# Changing a nanobody's side chains against a four-helix bundle

The target was a bacterial four-helix bundle protein. Its site combined helical surfaces with nearby loops, and hydrophobic side chains with charged ones.

Target sequence: MFKFENLKVYQKALVFADIVYRITNSWPKQEIYGLTNQFRRAAISIALNIAEGSSRTNKDFSHFLSLARGSCFECVAILMIAKNQKLITNNQYLDIYGKCLEMSKMLSSLRTKINGN

Starting nanobody sequence: QVQLQESGGGLVQAGGSLRLSCAASGTIRDIAIAGWYRQAPGKEREFVATIRGDDRKNYADSVKGRFTISRDNAKNTVYLQMNSLKPEDTAVYYCAVLLYNGGFKTYWGQGTQVTVSS

Backbone model:
């Protein structure tokens, strides 16, 4: 078992990706710009950047945590597009937005911790 | 339901090459990430290489420039081309995939031995 598997933010990122896969399962197969694929890739990239960074030095890990946080913001951008296209309910929007915000804060805290602050 | 079978390991002299294969039973179209890990006797299992669903590749510093990860979705197979092998590369090599099947799960192969002699 790798050390990153015990990180709470990594576990939350996998649960979040599962949520995104489940809600996009019902999306039309022919969407503009392939939003299903874009959302799924952004969502899983949060977890994958945490995992990849953990295999490197603390300096590199800090960089990959910033990339993971960027993937949270990408998920929010895609989420806003999906809401505007009525692909999700307002309740789904608020729930997923809140999860992205929580993960973003956790990633910032972890990044500060490994930088020695 | 998903099973991984590694092959292609063996004994090779330093400077030689091997190609590892990891064949998946079942569909791997929803792979989030696949990778190779290795464990030498008495050491921790360590990351070697990964390939993401969007084909982004990452390598451990110790293998960069010598190893290449790839995949063939039609064959449900992930490959590791290992060139310029060194005795330090001697280990059991494990394939792992993270994929979605009613949830995200990591599947591990049973491992294949790679031995590099001086």
């Amino acid at each position: 078992m790798f050390k990153f598997e015990n990180l709470k933010v990594y576990q939350k990122a996998l649960v979040f990706a599962d949520i995104v896969y489940r809600i996009t399962n019902s999306w039309p197969k022919q969407e503009i710009y392939g939003l299903t694929n874009q959302f799924r890739r952004a969502a899983i990239s949060i977890a994958l950047n945490i995992a990849e960074g953990s295999s490197r030095t603390n300096k590199d890990f800090s960089h990959f945590l910033s990339l993971a946080r960027g993937s949270c913001f990408e998920c929010v951008a895609i989420l806003m597009i999906a809401k505007n296209q009525k692909l999700i309910t307002n309740n789904q929007y608020l729930d997923i937005y809140g999860k992205c915000l929580e993960m973003s804060k956790m990633l910032s805290s972890l990044r500060t911790k490994i930088n020695g602050n | 339901q998903v099973q991984l079978q590694e092959s292609g390991g063996g004994l090779v002299q330093a400077g030689g090459s091997l190609r590892l294969s990891c064949a998946a039973s079942g569909t791997i179209r929803d792979i989030a990430i696949a990778g190779w890990y290795r464990q030498a006797p008495g050491k921790e299992r360590e990351f070697v290489a990964t390939i993401r669903g969007d084909d982004r590749k990452n390598y451990a510093d110790s293998v960069k420039g010598r190893f290449t990860i790839s995949r063939d979705n039609a064959k449900n197979t992930v490959y590791l081309q290992m060139n310029s092998l060194k005795p330090e590369d001697t280990a059991v090599y494990y394939c792992a995939v993270l994929l979605y099947n009613g949830g995200f799960k990591t599947y591990w192969g049973q491992g294949t031995q790679v031995t590099v002699s001086s």

Every complex here was modeled and every outcome predicted, with nothing measured. Residues are numbered sequentially along each chain, without an antibody numbering scheme.

At the start, the binder's CDR1 lay against target Ile44 and Leu48, its CDR2 reached target Asn49 and Glu52, and its CDR3 covered target Ala17, Asp18 and Tyr21. Each mutant was compared with the parent sequence, meaning the best design up to that point.

## 1. Mutant Y100K

The CDR3 change Y100K was strongly disfavored by the calculation. Binder Tyr100 had hydrogen-bonded to target Asp18 and rested against both Asp18 and Tyr21. Lysine could in principle pair with aspartate, but the mutant could not be placed reliably, suggesting that a flexible positive side chain was no substitute for tyrosine.

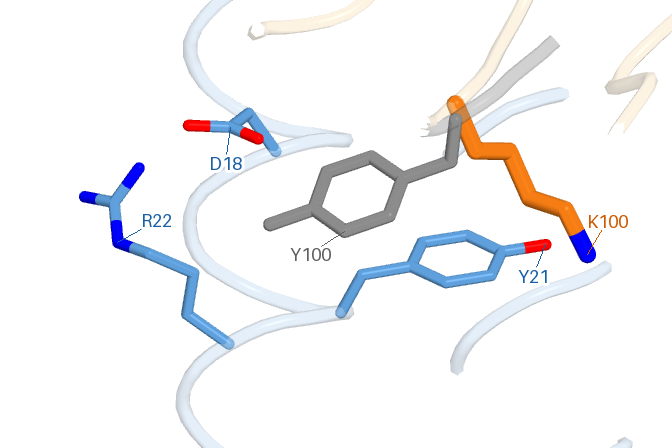
Y100K beside target Asp18, Tyr21 and Arg22, with the old side chain gray, the new one orange and target residues blue. Dashes in these pictures mark polar contacts in a single prediction; only those that persist from model to model count as bonds in the text.

## 2. Mutant A32R

A32R, in CDR1, ranked lower than the parent sequence. Alanine's contact with target Ile44 gave way to an arginine hydrogen bond with target Tyr21, to which binder Asp30 also bonded. These gains apparently did not offset putting a long, charged residue beside a hydrophobic one.

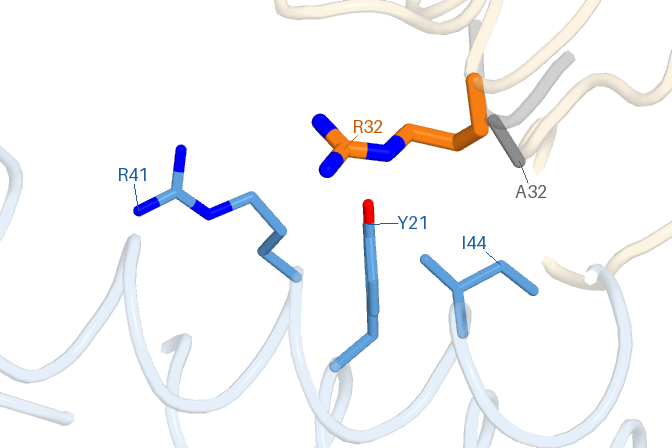
A32R with target Tyr21, Arg41 and Ile44.

## 3. Mutant G53V, N58Y

Together, the CDR2 changes G53V and N58Y were predicted to be very harmful. Binder Gly53 had only grazed target Arg41, while binder Asn58 had hydrogen-bonded to target Glu52. Both replacements added bulk, but no dependable complex emerged, and neither could be singled out.

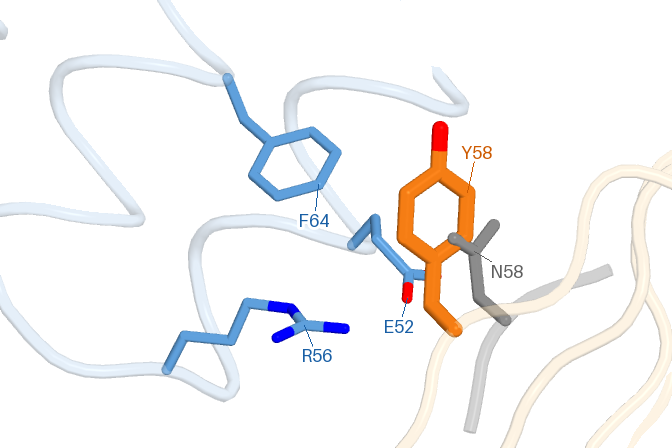
N58Y with target Glu52, Arg56 and Phe64.

## 4. Mutant R52Q

R52Q, in CDR2, was disfavored. The arginine had lain against target Leu48, hydrogen-bonded to target Asn49 and formed a salt bridge with target Glu52. The mutant's placement was uncertain, plausibly because glutamine lacked both the reach and the charge.

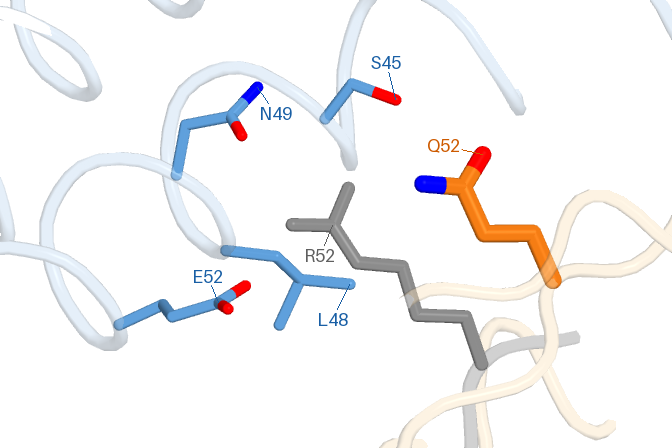
R52Q with target Ser45, Leu48, Asn49 and Glu52.

## 5. Mutant G53R, Y100L

Combining G53R in CDR2 with Y100L in CDR3 gave a mutant that ranked far lower. It had no well-defined position on the target. The first change put a positive charge near target Arg41, and the second removed the ring and hydroxyl that had engaged target Tyr21 and Asp18. Either could have been costly.

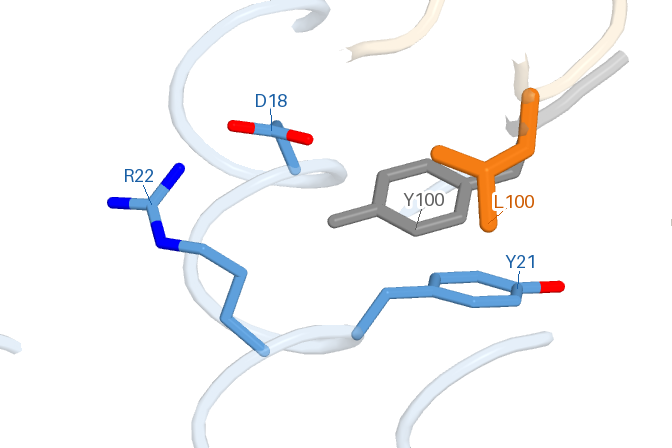
Y100L with target Asp18, Tyr21 and Arg22.

## 6. Mutant T106S

The CDR3 change T106S was predicted to be helpful and entered the parent sequence. Neither threonine nor the smaller serine touched the target consistently, so direct contacts did not explain the gain. Elsewhere, binder Lys64 no longer sat close to target Arg56, which may have eased repulsion.

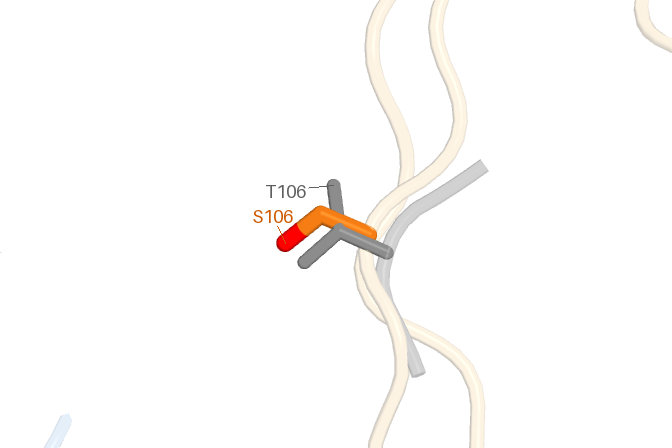
T106S, with no target residue near enough to draw.

## 7. Mutant D30T, F104I

D30T in CDR1 and F104I in CDR3 were heavily disfavored as a pair. Binder Asp30 had touched target Tyr21, and binder Phe104 had nestled among target Leu14, Ala17, Asp18, Tyr21 and Ile44. No trustworthy arrangement was found for the mutant. Branched isoleucine may have filled the flat ring's space poorly, though its effect was not isolated.

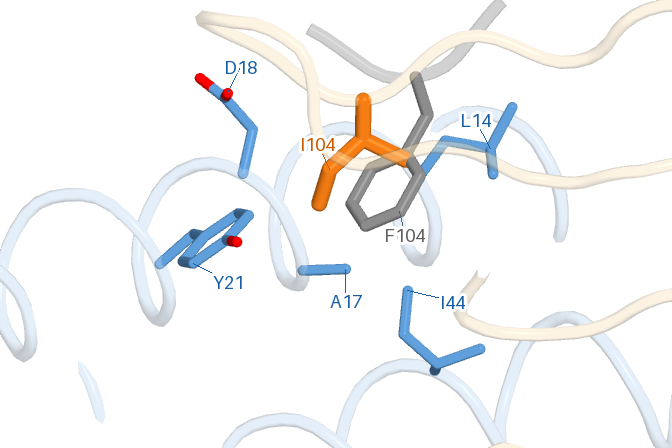
F104I with target Leu14, Ala17, Asp18, Tyr21 and Ile44.

## 8. Mutant Y100F

Y100F, in CDR3, ranked far below the parent sequence. Phenylalanine still lay against target Asp18 and Tyr21, but the hydrogen bond to Asp18 was gone. Because only a hydroxyl had been removed, the result pointed to that bond as a major part of tyrosine's contribution.

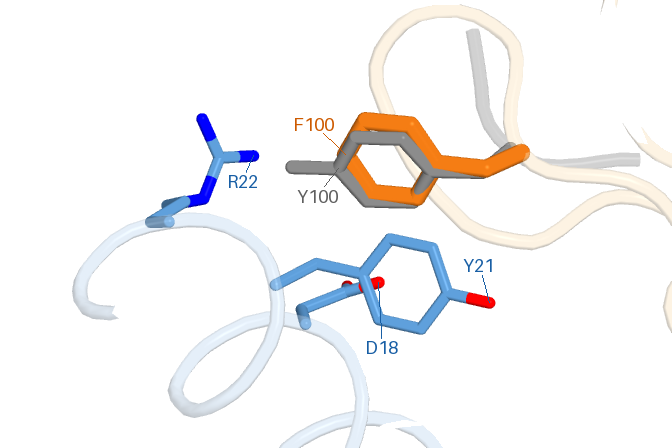
Y100F with target Asp18, Tyr21 and Arg22.

## 9. Mutant A32G, D54W

With A32G in CDR1 and D54W in CDR2, the predicted harm was large. Binder Ala32 had contacted target Ile44, and binder Asp54 had brushed target Arg41. Glycine removed a hydrophobic methyl group, while tryptophan exchanged a complementary charge for bulk. Without a reliable complex, the cause remained open.

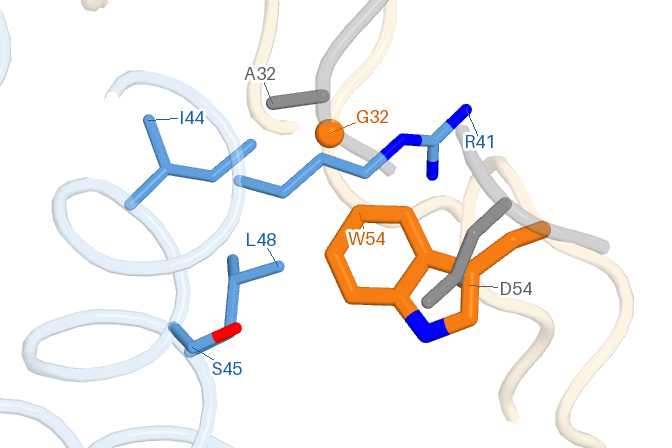
A32G and D54W with target Arg41, Ile44, Ser45 and Leu48.

## 10. Mutant I31M, F104M

I31M in CDR1 plus F104M in CDR3 was strongly disfavored by the calculation. Binder Ile31 had made no lasting target contact, whereas binder Phe104 had spanned the patch around target Ala17 and Ile44. The mutant could not be positioned with confidence. Losing the ring was a plausible cause, but the other change might have disturbed CDR1.

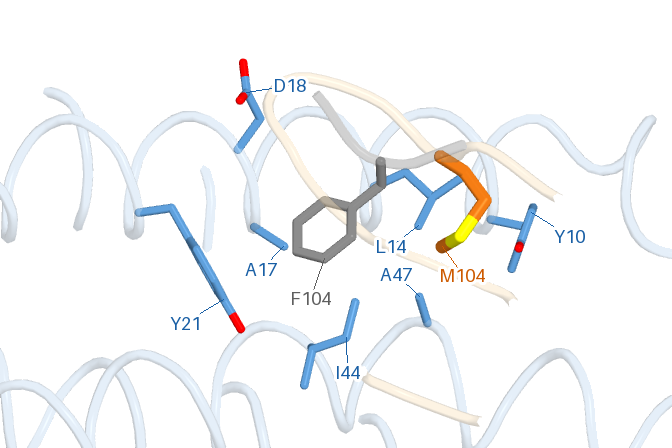
F104M, laid onto the earlier design's pose, with target Tyr10, Leu14, Ala17, Asp18, Tyr21, Ile44 and Ala47.

## 11. Mutant D30G, D54L

The mutant carrying D30G in CDR1 and D54L in CDR2 ranked much lower. Binder position 30 lost its contact with target Tyr21, and position 54 its faint contact with target Arg41. Binder Tyr100 also stopped packing against target Asp18, hinting that the disturbance had spread to CDR3.

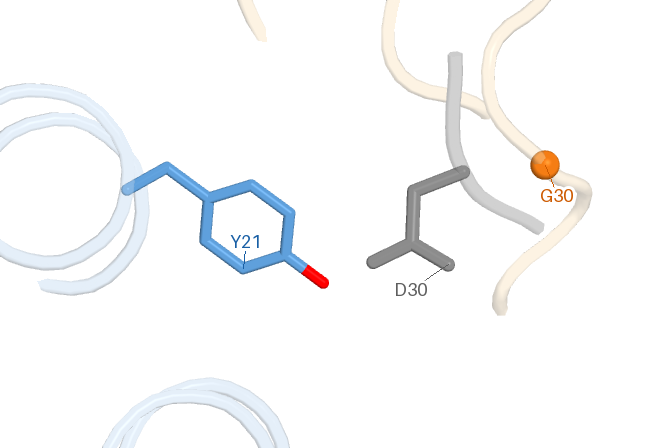
D30G with target Tyr21.

## 12. Mutant I33L, L99I

I33L in CDR1 and L99I in CDR3 were jointly favored, and both were carried forward. Binder position 33 still met target Leu48, and position 99 still had no persistent contact. Binder Tyr59 gained a backbone hydrogen bond to target Arg56, while binder Ala32 left target Ile44. The altered branching may have reseated the binder, but the contacts offered no clear explanation.

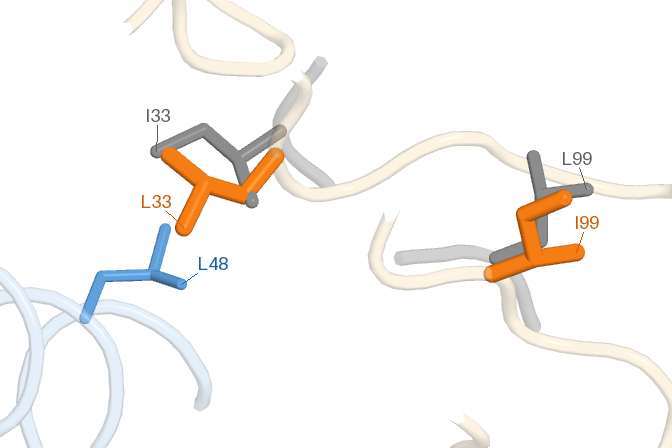
I33L and L99I with target Leu48.

## 13. Mutant D30E, S106D

D30E in CDR1 with S106D in CDR3 ranked higher, and this mutant became the parent sequence. Binder Asp30 had by now been hydrogen-bonded to target Tyr21, and the longer glutamate kept that bond while adding packing. Where binder Ser106 had skimmed target Glu5, aspartate lay against target Glu5 and Tyr10 and hydrogen-bonded to the latter.

Binder Leu33 also reached target Glu52, and binder Phe47 met target Arg56, although binder Tyr59 lost its bond there. The gains apparently outweighed the like charges brought together: binder Asp106 with target Glu5, and binder Arg56 with target Arg41.

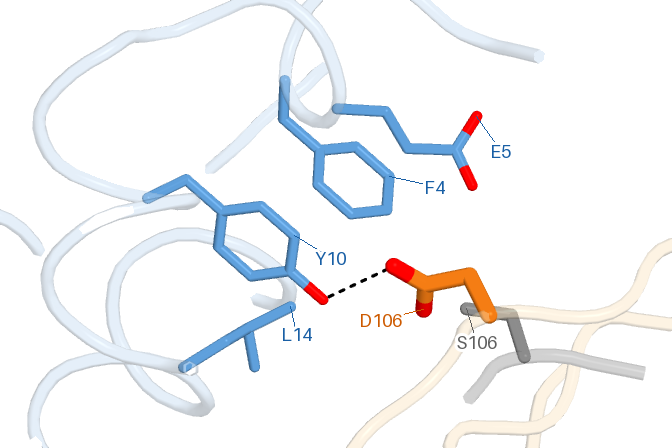
S106D with target Phe4, Glu5, Tyr10 and Leu14.

## 14. Mutant N58Y

On its own, the CDR2 change N58Y was predicted to be harmful. In this parent sequence the asparagine rested on target Phe64. Tyrosine kept that contact and added target Glu52, so the contacts did not account for the decline. Touching more of the target was not enough.

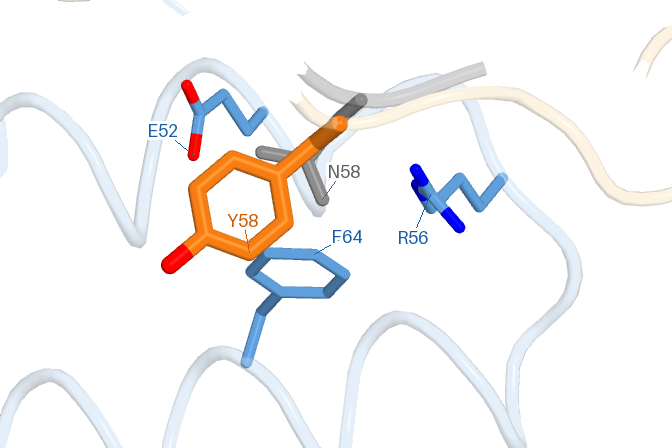
N58Y with target Glu52, Arg56 and Phe64.

## 15. Mutant E30D, L33Y

The CDR1 changes E30D and L33Y were disfavored together. The shorter aspartate lost the hydrogen bond to target Tyr21 and scarcely reached it. Binder Tyr33 stayed on target Leu48 but lost target Glu52, which binder Asn58 picked up. Reduced reach, added bulk or both may have been responsible.

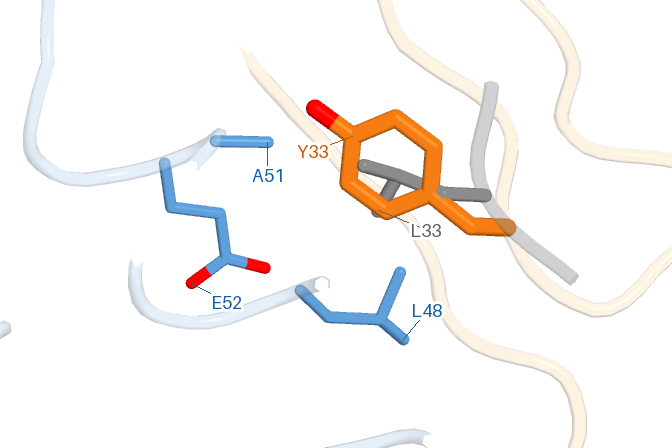
L33Y with target Leu48, Ala51 and Glu52.

## 16. Mutant Y100L

Made alone, the CDR3 change Y100L ranked far lower. Leucine still touched target Tyr21 but neither bonded to nor packed against target Asp18. Binder Phe104 gained a backbone hydrogen bond to that aspartate, while binder Glu30 lost its packing on target Tyr21. As with lysine and phenylalanine, the result suggested a need for ring and hydroxyl together.

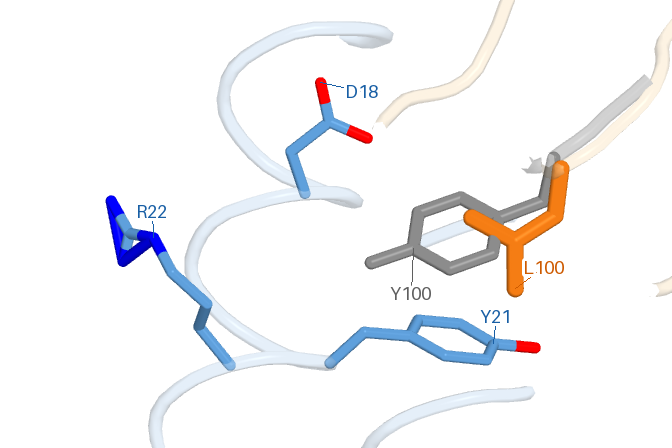
Y100L with target Asp18, Tyr21 and Arg22.

## What this target wants from a binder

The best design was mutant 13, which ranked far above the start. It carried D30E, I33L, L99I and T106D, the last reached by way of serine, and its interface was predicted with confidence.

Final nanobody sequence: QVQLQESGGGLVQAGGSLRLSCAASGTIREIALAGWYRQAPGKEREFVATIRGDDRKNYADSVKGRFTISRDNAKNTVYLQMNSLKPEDTAVYYCAVLIYNGGFKDYWGQGTQVTVSS

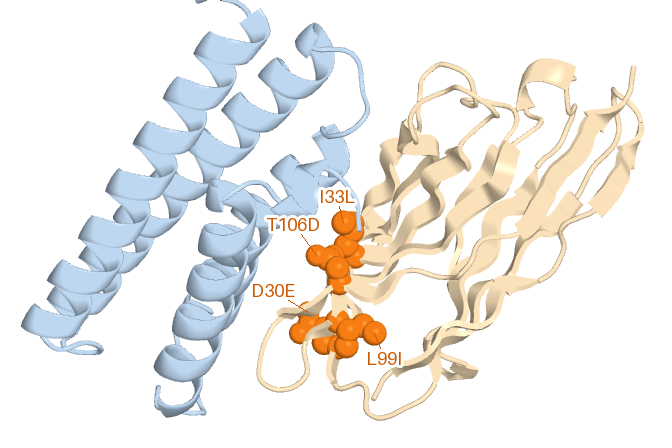
The final complex, with the target pale blue, the binder pale orange and side chains that differ from the start as orange spheres.

The predictions most clearly favored tyrosine at binder position 100, with a ring for target Tyr21 and a hydroxyl for target Asp18. They also favored a long, positive arginine at position 52, facing target Glu52. Binder Phe104 appeared to suit the largely hydrophobic patch around target Ala17 and Ile44, although it was only replaced in paired changes.

Around this core, the favored binder had Glu30 reaching target Tyr21, Leu33 on target Leu48 and Asp106 bonded to target Tyr10, each introduced alongside another change. Binder Asp54 ended in a salt bridge with target Arg41, and framework residues Arg45 and Trp108 lay against target Phe2.

The calculation argued against replacing binder Tyr100 or Arg52, and against bulky replacements such as arginine at position 32 or tyrosine at 58. Pairs that removed the binder's Phe104 ring or Asp54 charge, or enlarged Gly53, were also disfavored. Overall, the predictions favored keeping the aromatic and charged core while making small adjustments of length, branching and polarity around it.